# Reshaping a nanobody's interface with RlpA

The starting design is a nanobody modelled against a loop-rich surface of RlpA, an endolytic peptidoglycan transglycosylase from Gammaproteobacteria. All structures here are computer models, and the effects on binding are predicted from them, not measured.

Target sequence: MNNNRLSFLPAFGLFAFLLSGCANNSRYADKYDSAPTRPPTLLEQQDPEVTNDPIGRGNLPYEVFGKSYTPMTERKPFSQKGTASWYGKKFHGHLTSNGEIYNMFGMSAAHKTLPLPSYVKVTNLANNKTAVVRVNDRGPFHGDRIIDLSYAAAFKLGVYDTGTARVKVELIIPDQEPYIPEQSLYQVALHGFSDEGSANESLKGLTLMLNQDAKVLAKDNTHKVVFGPFKQKNDANELLQKIKEFGYESVAIESVLAP

Starting nanobody, numbered sequentially rather than by an antibody scheme: QVQLQESGGGLVQPGGSLRLSCAASGSFFRALVAGWYRQAPGKQREQVATIEGGGYTDYADSVKGRFTISRDNAKNTVYLQMNSLKPEDTAVYYCNALLNLRNLDLQASWGQGTQVTVSS

Structure prediction before any mutation:
Amino acid sequence: MNNNRLSFLPAFGLFAFLLSGCANNSRYADKYDSAPTRPPTLLEQQDPEVTNDPIGRGNLPYEVFGKSYTPMTERKPFSQKGTASWYGKKFHGHLTSNGEIYNMFGMSAAHKTLPLPSYVKVTNLANNKTAVVRVNDRGPFHGDRIIDLSYAAAFKLGVYDTGTARVKVELIIPDQEPYIPEQSLYQVALHGFSDEGSANESLKGLTLMLNQDAKVLAKDNTHKVVFGPFKQKNDANELLQKIKEFGYESVAIESVLAP
Amino acid sequence: QVQLQESGGGLVQPGGSLRLSCAASGSFFRALVAGWYRQAPGKQREQVATIEGGGYTDYADSVKGRFTISRDNAKNTVYLQMNSLKPEDTAVYYCNALLNLRNLDLQASWGQGTQVTVSS
Repeated sequence: MNNNRLSFLPAFGLFAFLLSGCANNSRYADKYDSAPTRPPTLLEQQDPEVTNDPIGRGNLPYEVFGKSYTPMTERKPFSQKGTASWYGKKFHGHLTSNGEIYNMFGMSAAHKTLPLPSYVKVTNLANNKTAVVRVNDRGPFHGDRIIDLSYAAAFKLGVYDTGTARVKVELIIPDQEPYIPEQSLYQVALHGFSDEGSANESLKGLTLMLNQDAKVLAKDNTHKVVFGPFKQKNDANELLQKIKEFGYESVAIESVLAP
Repeated sequence: QVQLQESGGGLVQPGGSLRLSCAASGSFFRALVAGWYRQAPGKQREQVATIEGGGYTDYADSVKGRFTISRDNAKNTVYLQMNSLKPEDTAVYYCNALLNLRNLDLQASWGQGTQVTVSS
């Protein structure tokens, strides 16, 4: 018997422990683990492939602190000099303005008015190092800073060491055919509910345990609880595994189009 | 729609303290930048303090050293601690934030304002 079966009796006791551990660790780890634990690898510092993505969400005009910003509606020649900074690890794993997920080891940046997404060549004017970054976020909004770099981009450009640097930012105009993915986001769907009441009870419990927003969707007398959307499949997969650890088996990642 | 709700205003004697709160509710996933503005009768609205998601802050010269802006990302709340209040701090205080809505649009929102009165 005894020990192996008893060790895995399970689902009840293990479910409770896993639930507590996952929620608390994830929240506090993000709060207190803001510094990078390692430098980016050489592979992580490679310039990304430039793609001709459609200009997506996060590109409507906006106003902040009494100043209006009108993002560009098309990619055209653009060059700008100014101060670059970089933004930190505490945003790792959180959505950017265009719905992507900030990865501090990826080559990305924030800009006030360039189309999202876009690619720019950034040159550090003090050391002549260059990098290509994907602009997928909005900011910075203080001082004379023109671009906030990811950790990996700042490291490659020598901006991490100095904190800030004077840079030249040049928009890359892609010459390929437009890339229009039929799938652009991912969601985690928990299936198997025959009525809305049971789906809503599971939503309430899971939302609390996972600290994630969810909704119930209905079709053809069935119901599902949906989490997301997520830009990266890996983030959806991490949530899926947590839900499976809670004892739910009818859970899957689904591809959805951006709204 | 996202709504901003200020609280913590009131009547206070000179030299006193107040703490303003601005809580955001509705369908959004983060505030990119937030801040406090104030408007005294007959005057233009002026920036008091602002804070970016990365922690960068900016203060009007008239409040430096007396006011402190902070944010609690978990509660989606921005605070303004106001110490050593003076009669010239009397104004309606407005919260403003640039929010990323869950449909990915950016929306600037203003609160309705909270009155701060500093008098004997």

The nanobody's Leu32, Val33, Tyr37 and Leu98 cover a hydrophobic patch formed by target Tyr62, Val64, Phe65 and Phe141. CDR2 gathers around target His142. Salt bridges link binder Arg30, Glu52 and Asp105 to target Asp137, Arg145 and Arg57, respectively. Each step mutates the parent, the best design so far, and is compared with it.

## The aromatic patch and its neighboring strand

Step 1 combines Leu32→Thr and Val33→Leu in CDR1, for a large predicted loss. In the parent, Leu32 rests against target Arg138 and Phe141, and Val33 against target Phe65 and Phe141. The variant cannot be placed reliably and is dropped. Threonine may supply too little nonpolar surface, or leucine may crowd the rings; the pair does not separate these possibilities.

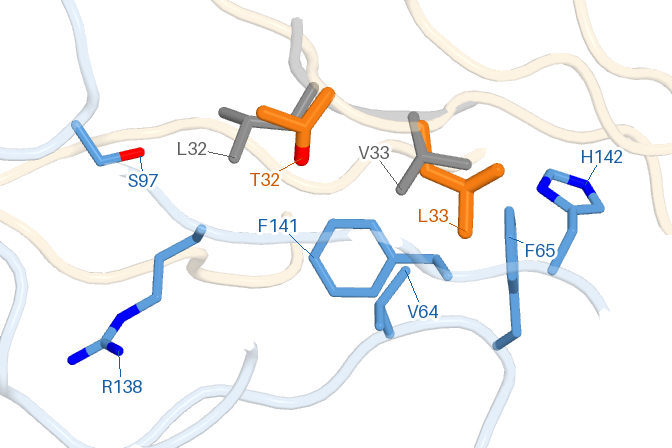
Leu32→Thr and Val33→Leu are overlaid on the parent's pose near target Phe65, Arg138 and Phe141, with old side chains gray, new ones orange and target residues blue. Dashes in these pictures mark polar contacts in a single prediction; the text counts only contacts that most of the models share.

Step 2, Ala108→Ser in CDR3, is expected to enhance affinity. Alanine only grazes target Glu63, whereas serine hydrogen-bonds to its backbone. The pose shifts, and binder Leu106 gains contact with target Ser97. A small hydroxyl probably suits this strand because it can reach the backbone without needing much room. This variant becomes the parent.

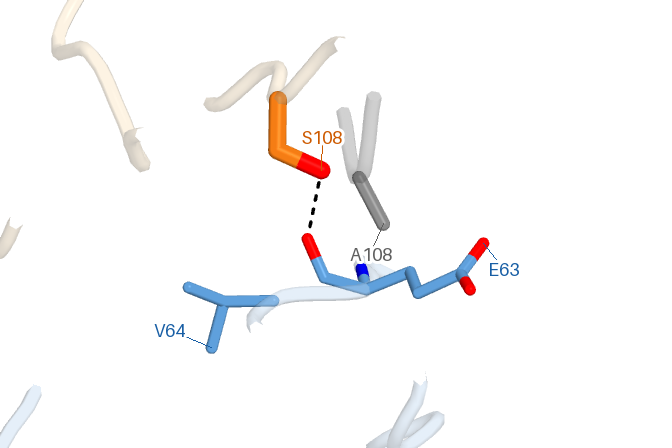
Ala108→Ser is shown beside target Glu63 and Val64.

## Around target Arg57, His142 and Ser97

Step 3 makes Leu104→Gly in CDR3, and predicted binding is weaker. The parent's Leu104 backbone hydrogen-bonds to target Arg57, while glycine merely brushes that region. As the binder moves, its Asn100 trades a bond to target Thr96 for one to Ser97, and its Asn96 loses a bond to the target Phe65 backbone. Glycine retains the backbone groups, so added flexibility is a plausible cause. Leucine stays.

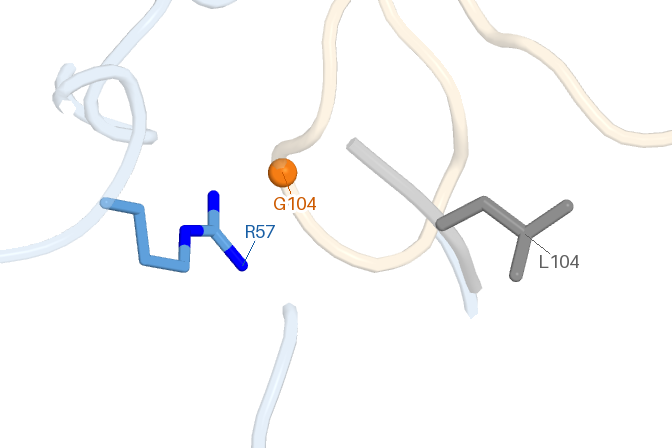
Leu104→Gly is shown near target Arg57, with the parent overlaid on the new pose.

Step 4 pairs Tyr56→Arg in CDR2 with Ser108→Ile and comes out far behind in the prediction. Tyr56 had lain against target His142 and Arg145, but the variant has no dependable pose. Arginine may be repelled by target Arg145, and isoleucine lacks the hydroxyl that serine offers target Glu63. Neither mutation is kept.

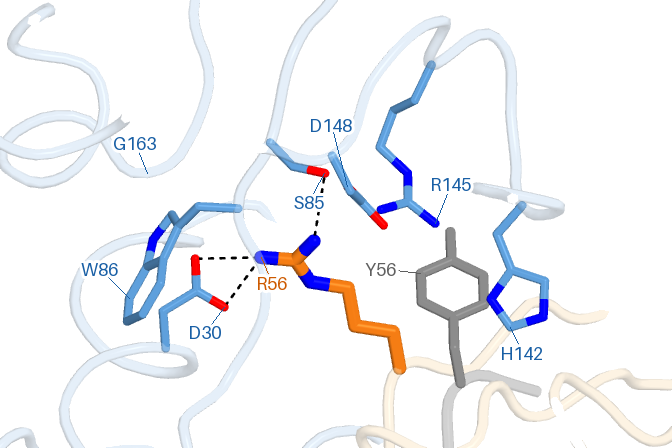
Tyr56→Arg is shown among target Trp86, His142, Arg145 and Asp148.

Step 5 introduces Phe29→Arg in CDR1 and Asn100→Leu in CDR3, giving a predicted gain. Arg29 leans on target Leu95 as phenylalanine did, presumably through its aliphatic stem. Leu100 gives up asparagine's hydrogen bonds to target Arg57 and the Thr96 backbone, settling against target Ser97 instead.

In the adjusted pose, the binder's Asn103 backbone bonds to target Arg57 and its Leu104 reaches target Gly99. Meanwhile, binder Glu52 loses its bond to the target His142 backbone, and binder Leu106 leaves target Ser97. A better fit may outweigh these losses, though neither mutation can be credited alone. Both enter the parent.

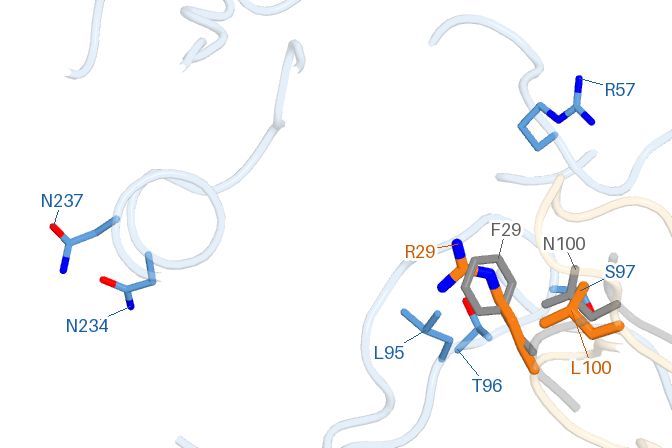
Phe29→Arg and Asn100→Leu appear with target Arg57, Leu95, Thr96 and Ser97.

## CDR3 along target Arg57 and Leu60

Step 6 applies Leu104→Gly to this parent, where it is predicted to be deleterious. Leucine's packing against target Arg57 and Gly99 dwindles to glancing contact. The pose shifts and binder Glu52 regains its bond to the target His142 backbone, apparently too little compensation. Losses in both backgrounds suggest that leucine helps seat the loop, and it is retained.

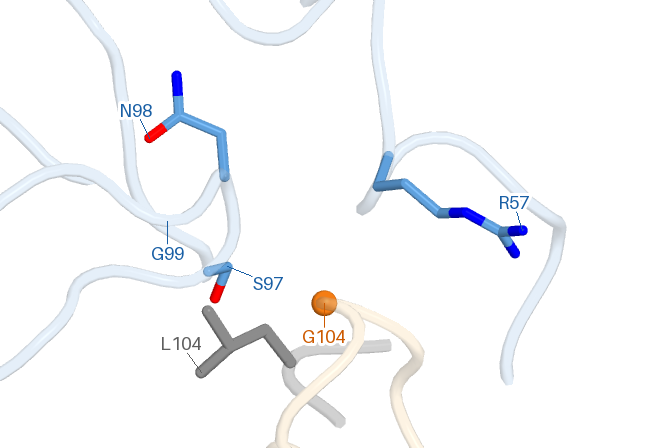
Leu104→Gly is shown beside target Arg57, Ser97, Asn98 and Gly99.

Step 7, Asp105→Asn, is predicted to be roughly neutral. Removing the charge breaks the salt bridge to target Arg57, and in the shifted pose asparagine just skims target Leu60. The bridge seems to contribute little overall, perhaps because water solvates these charges about as well as they satisfy each other. The parent is unchanged.

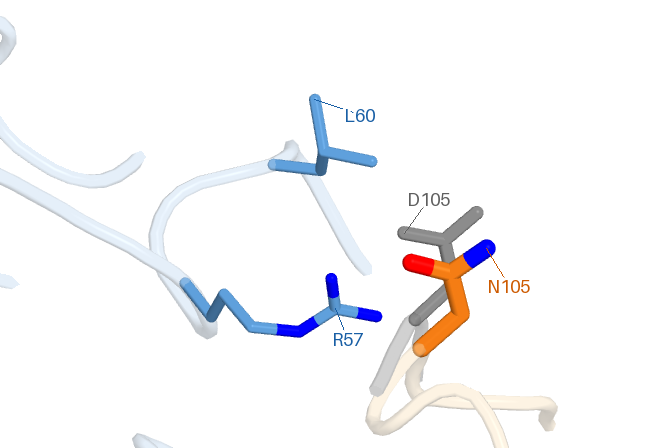
Asp105→Asn appears with target Arg57 and Leu60.

Step 8 combines Leu99→Phe with Asp105→Arg and comes out ahead in the prediction. Arg105 exchanges the salt bridge for packing against target Leu60, which its long hydrocarbon stem may suit. Binder position 99 has no persistent target contact before or after, though phenylalanine could influence the loop's shape. The gain belongs to the pair, and both are carried forward.

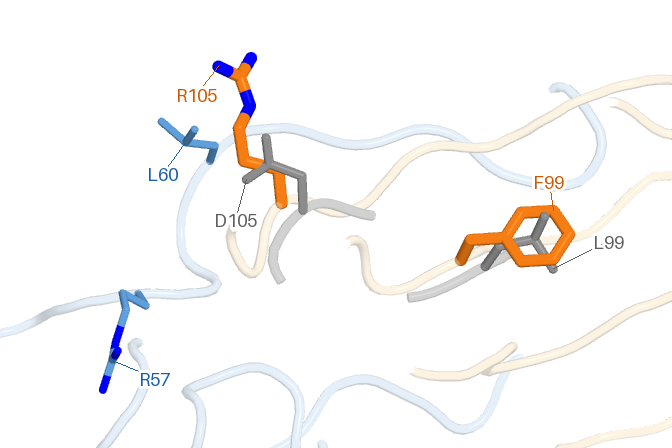
Leu99→Phe and Asp105→Arg are shown with target Arg57 and Leu60.

## Target Phe65, Tyr62 and Gly99

Step 9, Ile51→Pro in CDR2 with Asn96→Tyr in CDR3, is expected to reduce affinity sharply. Asn96 had touched target Phe65 and hydrogen-bonded to its backbone, while Ile51 had no lasting target contact. No convincing pose emerges for the variant, which is discarded. Tyrosine may be too bulky here, and proline may distort the nanobody's own backbone.

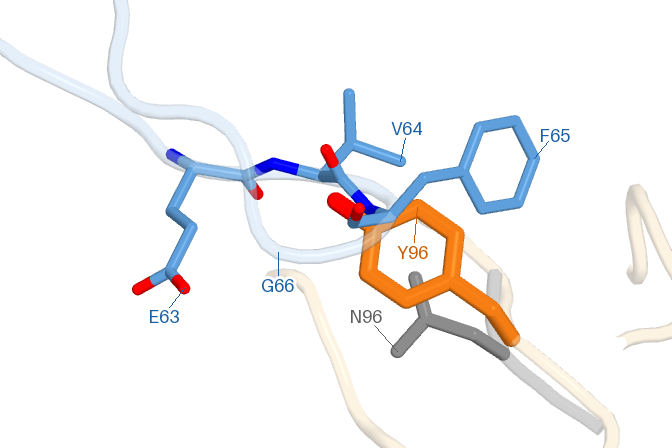
Asn96→Tyr is overlaid on the parent's pose beside target Val64, Phe65 and Gly66.

With Leu104→His and Leu106→Gly in step 10, predicted binding is much weaker. The parent's Leu104 meets target Arg57 and Gly99, and its Leu106 meets target Tyr62 and Arg138. The variant's placement is uncertain, but a polar ring at one site and no side chain at the other plausibly undermine this packing. Both leucines remain.

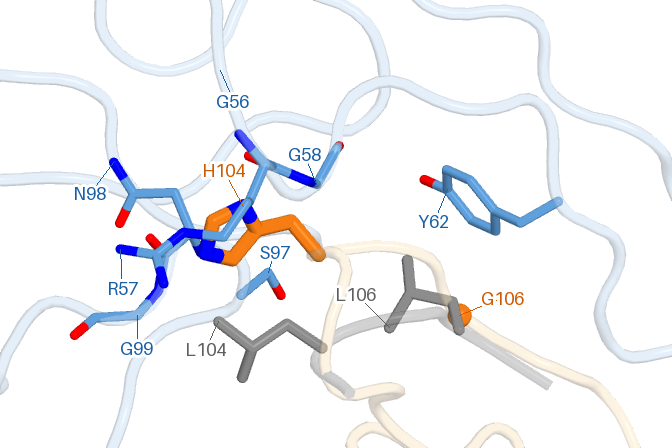
Leu104→His and Leu106→Gly are overlaid on the parent's pose near target Arg57, Tyr62 and Gly99.

Step 11 brings Leu104→Gln and Ser108→Lys, and a large predicted loss. Without a trustworthy pose, only the old contacts offer clues. Glutamine may replace leucine poorly against target Arg57 and Gly99, while lysine may be too long to reproduce serine's bond to target Glu63. The parent stands.

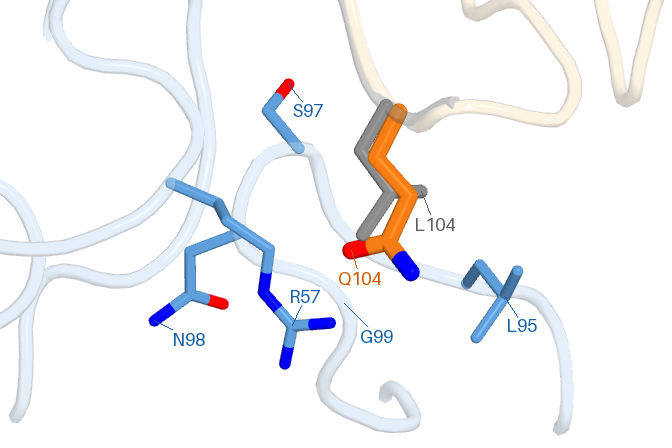
Leu104→Gln is overlaid on the parent's pose near target Arg57, Ser97 and Gly99.

## The CDR2 edge and the other loops

Step 12 makes Ile51→His and Gly54→Leu in CDR2, and comes out behind in the prediction. Neither original residue contacts the target consistently, nor does His51. Leu54 now reaches target Tyr87 and Phe91, and binder Tyr56 gains a hydrogen bond to the target Trp86 backbone. These added contacts do not explain the loss; histidine might disturb the nanobody's internal packing. The pair is dropped.

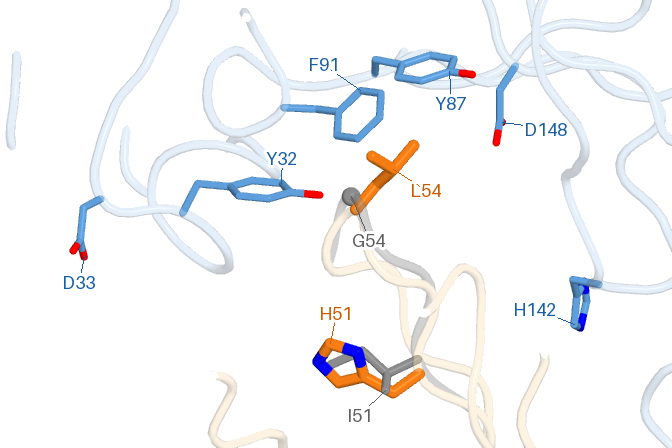
Ile51→His and Gly54→Leu appear with target Tyr87, Phe91 and His142.

Step 13, Leu104→Val with Arg105→Trp, is predicted to be strongly deleterious. The parent's packing against target Arg57, Gly99 and Leu60 disappears, and neither new residue finds a stable partner. The binder shifts, and its Glu52 loses a hydrogen bond to target His142. Valine may be too short, or tryptophan too bulky, to keep the loop seated. Neither is adopted.

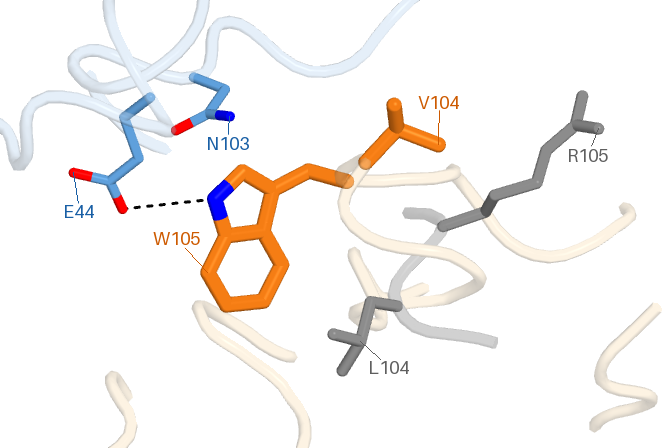
Leu104→Val and Arg105→Trp are shown with the target's Glu44 and Asn103, the parent overlaid on the new pose.

Step 14 pairs Arg29→Asn with Gly54→Asn, leaving predicted binding about the same. Asn29 largely loses arginine's contact with target Leu95, which binder Leu100 now touches. Asn54 adds a hydrogen bond to the target Trp86 backbone, while binder Arg105 leaves target Leu60. These changes may cancel, and the parent is kept.

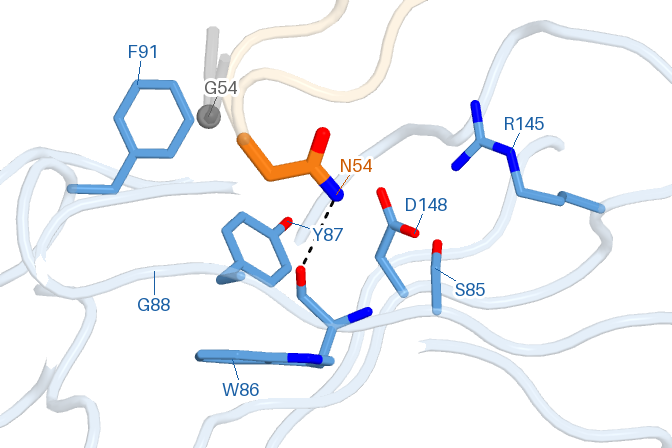
Gly54→Asn is shown near target Trp86, Tyr87 and Phe91.

## The whole interface

The best design comes from step 8 and carries Phe29→Arg, Leu99→Phe, Asn100→Leu, Asp105→Arg and Ala108→Ser. Its predicted binding is far stronger than the starting design's, and its interface is modelled with confidence.

Final sequence: QVQLQESGGGLVQPGGSLRLSCAASGSFRRALVAGWYRQAPGKQREQVATIEGGGYTDYADSVKGRFTISRDNAKNTVYLQMNSLKPEDTAVYYCNALFLLRNLRLQSSWGQGTQVTVSS

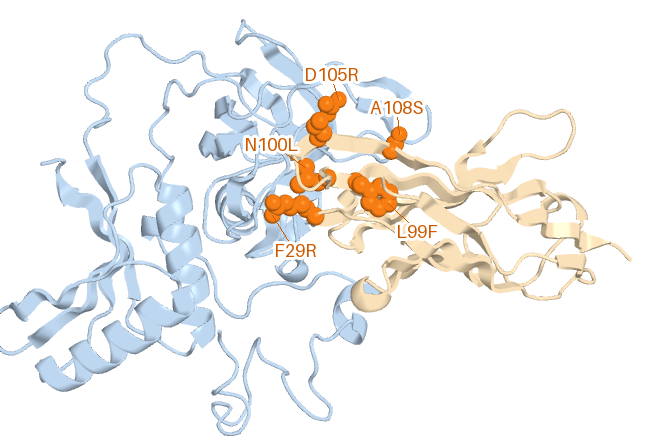
The final complex shows the target in pale blue and the binder in pale orange, with side chains that differ from the start as orange spheres.

The predictions favor a binder that covers target Tyr62, Val64, Phe65 and Phe141 with nonpolar surface, here from its Leu32, Val33, Tyr37, Leu98, Leu106 and Trp110. Compact polar residues, binder Asn96 and Ser108, bond to the adjacent target backbone. Binder Arg30 pairs with target Asp137, while binder Glu52, Tyr56 and Asp58 surround target His142.

In CDR3, the favored design has side chains long enough to pack: Leu100 against target Ser97, Leu104 against target Arg57 and Gly99, and Arg105 against target Leu60. A negative charge at binder position 105 appears dispensable.

The clearest substitution to avoid is glycine at binder position 104. The predictions also disfavor bulky replacements at 96 and 108, proline or histidine at 51, arginine at 56, and the tested changes to the packing at 32, 33 and 106, although these warnings all rest on paired mutations.